# Fitting a minibinder to a Corynebacterium DUF5067 protein

The surface this binder covered, on a DUF5067 domain-containing protein from Corynebacterium, was a stretch of beta strands flanked by loops. The strands were rich in threonine, while the loops mixed small residues with charged ones. The 70-residue minibinder lay across both with its second and third helices.

Target sequence: MVVLVGTGLAACGDEDAAEKEGLAVTTSQTPDFVPEEAAEKQVNATEDNVEDPGLHLRYTLQGTVSGQAGGSIITVEVENLNDVPVPPDALEKPTLELSDGSTADPMDAEAAGVAGMDGLDRPLGAGATTNLRYPFNVSPGNLSSAKFTLGNVVFEGQL

Starting binder: QRRRRRLLDYDDEEDYYYAWQQEDEAATKEVQALYKKSGDKEAATKYLDELERLRRELYEEYRARRRAAA

Every structure and binding outcome here came from computer modeling of the complex, not from measurement. Each step added mutations to the best design so far and was compared with it.

## Helix 3 and the target's Val65 and Arg133

Step 1 changed threonine 45 to tyrosine and aspartate 49 to valine, and predicted binding was weaker. Thr45 had only grazed the target, but Asp49 had formed a salt bridge with the target's Arg133 and a hydrogen bond to its Ala115 backbone. Valine's side chain can do neither, a plausible cost, although the variant could not be placed reliably.

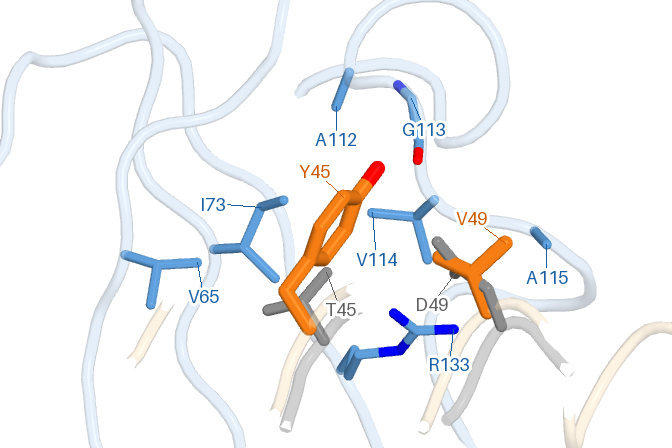
Threonine 45 to tyrosine and aspartate 49 to valine, laid onto the earlier pose near the target's Val65, Ala115 and Arg133, with old side chains gray, new ones orange and target residues blue. In every panel, a dashed line is a polar contact in that particular model; the text counts only contacts that most of the models share.

In step 2, lysine 41 to leucine and arginine 56 to tyrosine were predicted to weaken binding. Lys41 had hydrogen-bonded to the target's Thr64 backbone and rested on Val65, while Arg56 had paired with the target's Asp121. Removing these positive charges may have hurt, but the new contacts were uncertain.

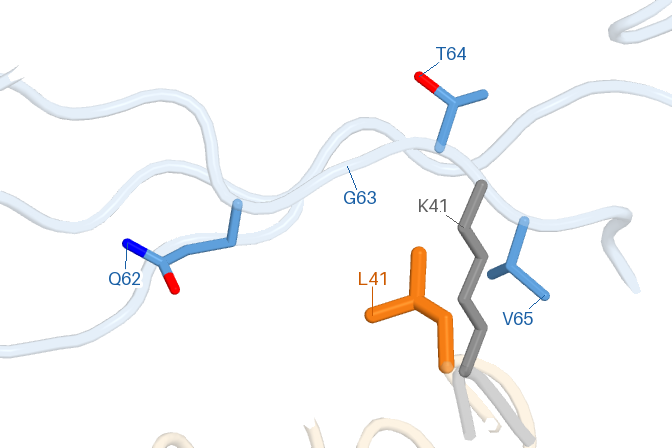
Lysine 41 to leucine beside the target's Thr64 and Val65.

## Along helix 2

Step 3, glutamate 14 to valine with valine 31 to isoleucine, was predicted to be neutral. Glu14 had hydrogen-bonded to the target's Thr30, and Val31 had brushed its Gln62 and Asn131. No dependable pose emerged, but the result suggested that the Thr30 bond was dispensable.

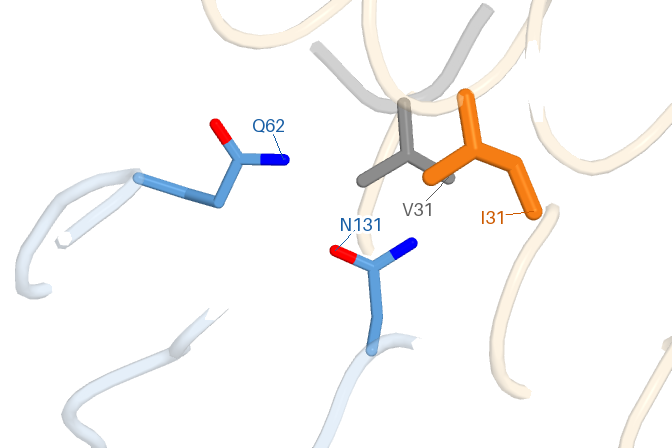
Valine 31 to isoleucine near the target's Gln62 and Asn131.

Alanine 27 to aspartate and tyrosine 62 to phenylalanine, in step 4, left predicted binding about the same. Neither position held a steady contact before or after. The binder shifted, trading contacts elsewhere for no net gain.

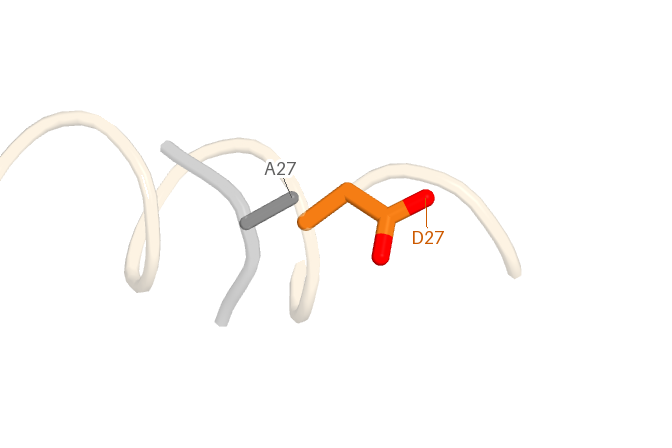
Alanine 27 to aspartate, with no target residue close enough to draw.

## Helix 3 and the loop from Ala115 to Arg122

Step 5 combined lysine 41 to leucine with arginine 55 to aspartate, and the predicted effect was negative. Besides Lys41's backbone bond, this put at stake Arg55's salt bridge with the target's Asp121, which an aspartate could repel. Without a trustworthy pose, that remained an inference.

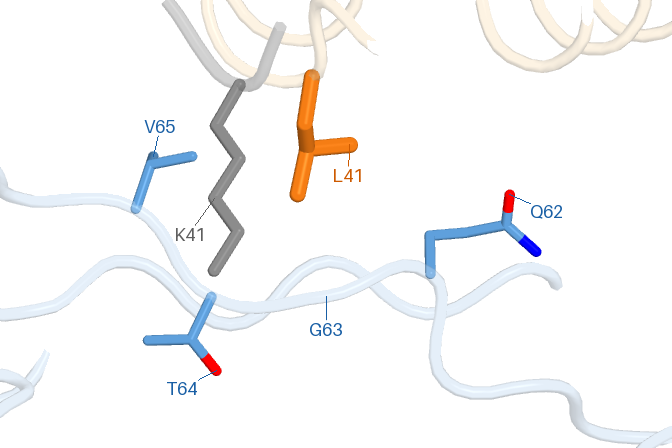
Lysine 41 to leucine, with the target's Gln62 through Val65.

For step 6, lysine 41 to leucine plus glutamate 52 to aspartate was predicted to diminish binding. Glu52 had lain against the target's Gly116, which a shorter side chain might not reach. The placement was again unresolved, and leucine 41 could equally have been responsible.

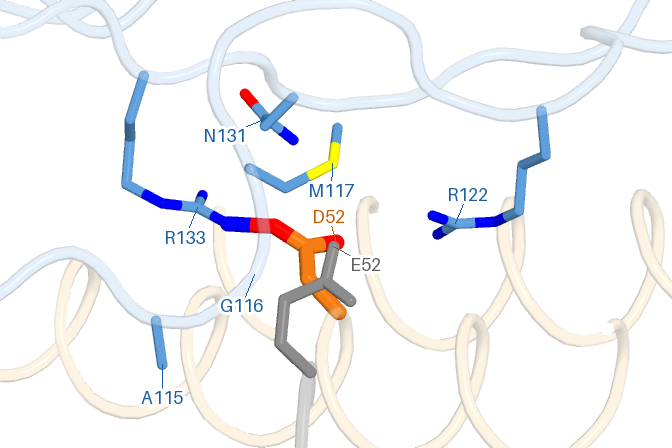
Glutamate 52 to aspartate near the target's Ala115, Gly116 and Met117.

Step 7, aspartate 49 to tyrosine with arginine 55 to aspartate, was predicted to be deleterious. It removed the binder's charge partners for the target's Arg133 and Asp121, a likely explanation, though the model gave no firm pose. The starting binder remained the best design so far.

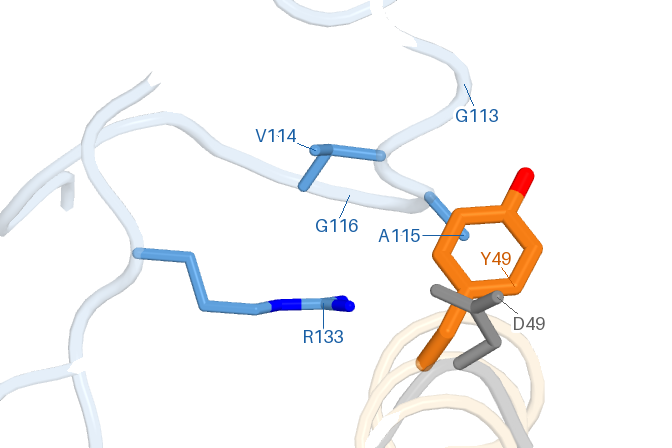
Aspartate 49 to tyrosine, laid onto the earlier pose beside the target's Ala115 and Arg133.

## The strands around Glu77 and Asn131

Step 8 changed glutamine 32 to arginine and threonine 45 to aspartate, and predicted binding was much stronger. Both original residues had made only glancing contact. As the binder shifted, Arg32 formed a salt bridge with the target's Glu77, hydrogen-bonded to its Asn49 and lay against Thr60. The binder's Asp45 settled on the target's Val65 and paired with Arg133. Each mutation met an opposite charge, which probably explained the gain, though their shares could not be separated. Both were carried forward.

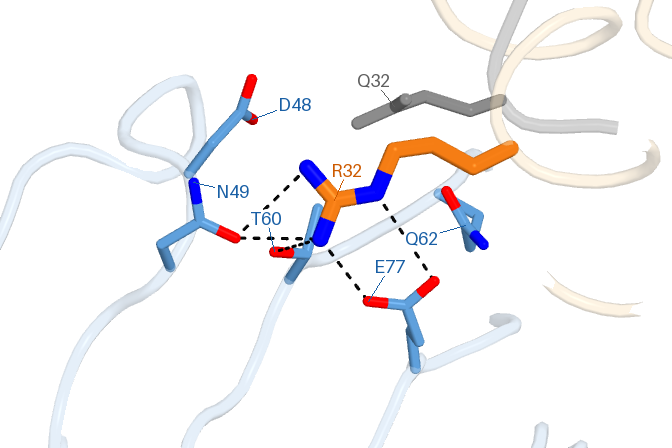
Glutamine 32 to arginine among the target's Asn49, Thr60 and Glu77.

In step 9, tyrosine 18 to asparagine and threonine 28 to serine were predicted to strengthen binding. Position 18 had no steady contact by then and gained none. Thr28 had leaned on the target's Glu77 and Thr129, whereas Ser28 hydrogen-bonded to Asn131. The smaller side chain may have helped the binder reseat, as its Asp24 now paired with the target's Arg122 and hydrogen-bonded to Thr130. This became the best design so far.

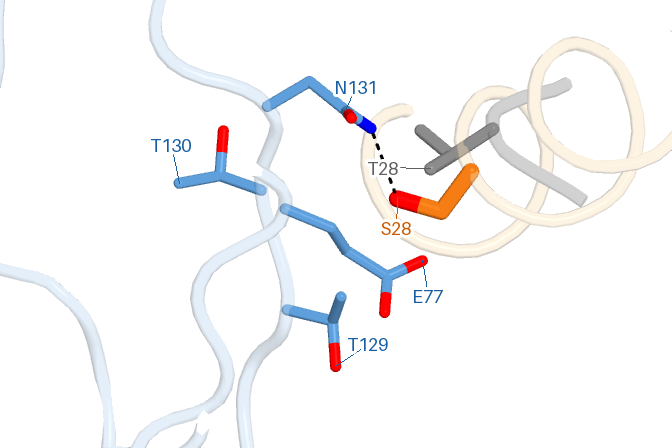
Threonine 28 to serine near the target's Glu77, Thr129 and Asn131.

## From the Arg122 loop to the Thr75 patch

Step 10, tyrosine 10 to phenylalanine with arginine 55 to threonine, was predicted to weaken binding sharply. Position 10 stayed clear of the target. Thr55 hydrogen-bonded to the target's Arg122, but Arg55's salt bridge with Asp121 was gone. The binder also moved, losing its Asp24 salt bridge and Gln21's bond to the target's Gly125 backbone. Arg55 thus seemed useful despite lying near another positive charge.

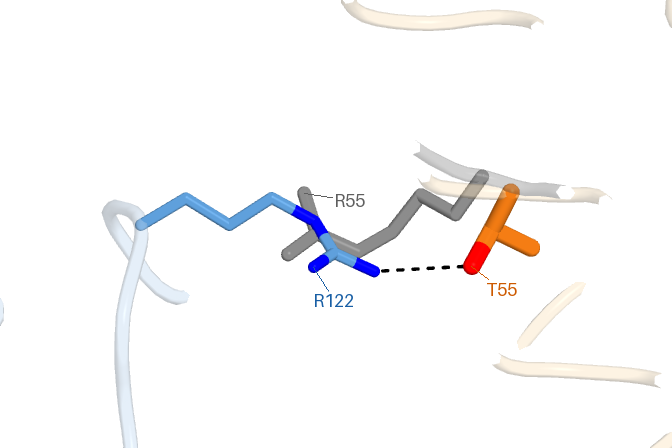
Arginine 55 to threonine beside the target's Arg122, with the old binder laid onto the new pose.

Step 11 brought tyrosine 17 to isoleucine, glutamate 25 to lysine and tyrosine 35 to phenylalanine, together predicted to be beneficial. Ile17 gave up the tyrosine's contact with the target's Arg122, and position 25 remained marginal. Phe35 kept a ring against the target's Gln62, Gly63 and Thr75 but lacked the hydroxyl that had bonded to Thr75. The binder's Ser28 gained a hydrogen bond to the target's Glu77, while Asp24 let go of Thr130. These exchanges did not clearly explain the gain. All three mutations were kept.

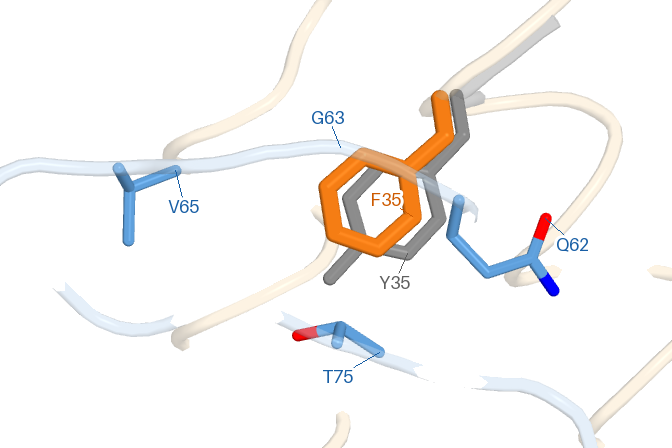
Tyrosine 35 to phenylalanine beside the target's Gln62, Gly63 and Thr75.

## Opposite Arg133

With leucine 48 to asparagine and aspartate 49 to glutamate in step 12, predicted binding was far weaker. Leu48 had packed against the target's Asn131 and Arg133, which the smaller, polar asparagine only skimmed. Glu49 kept its charge yet lost the Arg133 salt bridge and the Ala115 backbone bond. Fit, as well as charge, appeared to matter here.

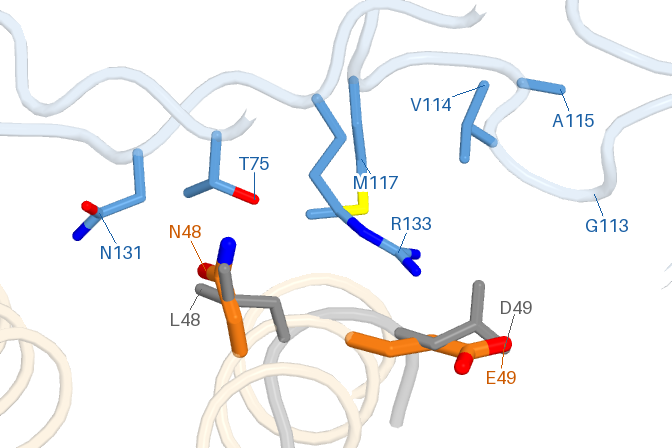
Leucine 48 to asparagine and aspartate 49 to glutamate near the target's Ala115, Asn131 and Arg133.

## The margins of the interface

In step 13, glutamate 23 to aspartate and glutamate 57 to arginine had a negative predicted effect. Neither site steadily touched the target in either form. The binder's Asp24 lost its salt bridge and Asp49 its packing against the target's Ala115, so the cost may have been indirect.

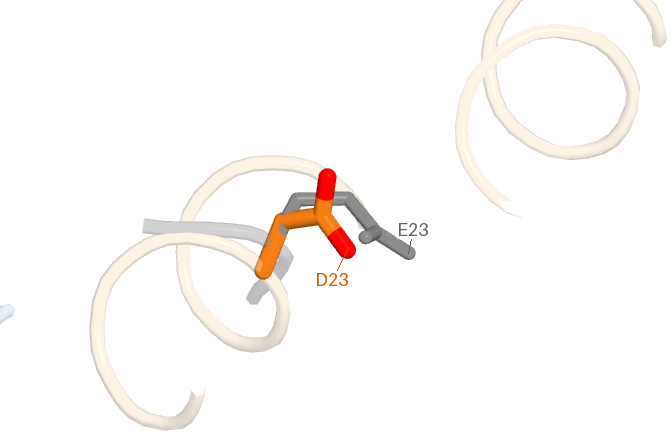
Glutamate 23 to aspartate, with no target residue within drawing range.

Step 14 changed valine 31 to alanine, alanine 44 to glycine and tyrosine 62 to tryptophan, with little predicted effect. Position 31 still just brushed the target's Gln62 and Asn131, and the others remained out of contact. The binder's Leu48 slipped off the target's Arg133 at no evident cost. The step 11 design stayed in place.

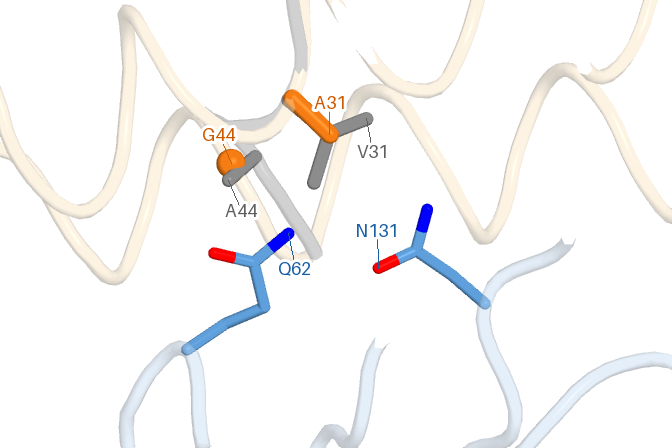
Valine 31 to alanine and alanine 44 to glycine, with the target's Gln62 and Asn131.

Aspartate 9 to alanine with glutamate 23 to aspartate, step 15, was predicted to diminish binding. Neither position had steady contacts before or after, though the binder's Asp49 again stopped packing against the target's Ala115. Asp23 was common to this step and step 13, but the contacts offered no clear mechanism.

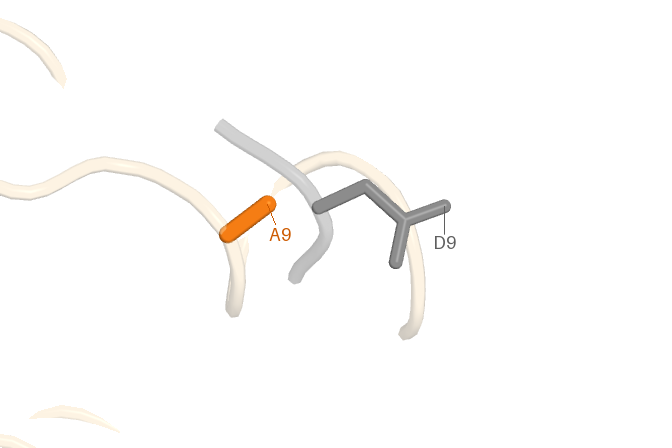
Aspartate 9 to alanine, with no target residue near enough to show.

## The backbone at Pro123 and Gly125

Step 16 combined glutamine 21 to phenylalanine, phenylalanine 35 to tyrosine and lysine 41 to leucine, and was predicted to be strongly deleterious. Gln21 had hydrogen-bonded to the target's backbone at Pro123 and Gly125. Phe21 packed broadly over that region but could not replace those bonds. Tyr35 regained its bond to the target's Thr75, and Leu41 rested on Val65 as lysine had. The binder shifted and lost its Asp24 salt bridge. Losing the glutamine was a plausible cause, though it was not tested alone.

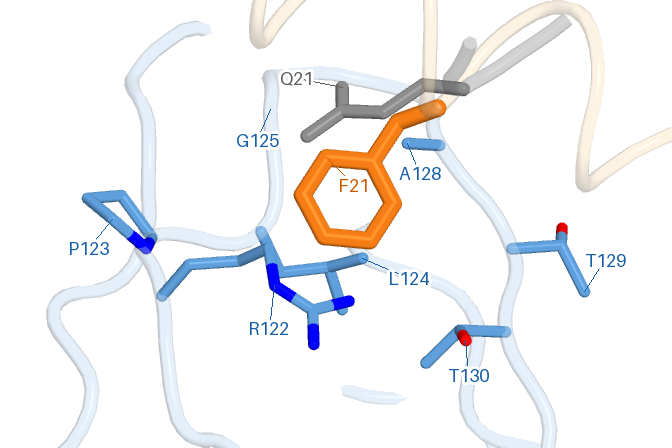
Glutamine 21 to phenylalanine beside the target's Pro123, Gly125 and Ala128.

## What this surface wants

The best design overall came from step 11 and carried the mutations of steps 8, 9 and 11. Its predicted binding was much stronger than the starting binder's, and its interface was modeled with confidence.

Final binder: QRRRRRLLDYDDEEDYINAWQQEDKAASKEVRALFKKSGDKEAADKYLDELERLRRELYEEYRARRRAAA

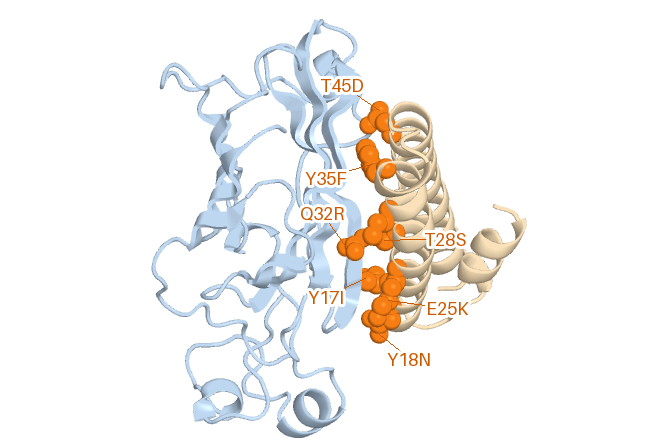
The final complex, with the target pale blue, the binder pale orange and side chains that differ from the start as orange spheres.

Above all, the predictions favored complementary charges. These were the binder's Arg32 facing the target's Glu77, aspartates at 45 and 49 facing Arg133, Asp24 facing Arg122, arginines at 55 and 56 facing Asp121, and Lys36 facing Asp48.

They also favored hydrogen-bonding side chains at binder positions 21 and 28: glutamine for the target's loop backbone and serine for its Glu77 and Asn131. Packing came from the binder's Phe35 over the target's Gly63 and Thr75, and from its Leu48 against Asn131 and Arg133. Binder positions 31 and 62 appeared tolerant.

The predictions argued against replacing the binder's Asp49, even with glutamate, and against giving up Arg55 or Gln21. Leucine at 41 and aspartate at 23 also appeared only in variants with weaker predicted binding. Because mutations always came in groups, each of these preferences remained an inference.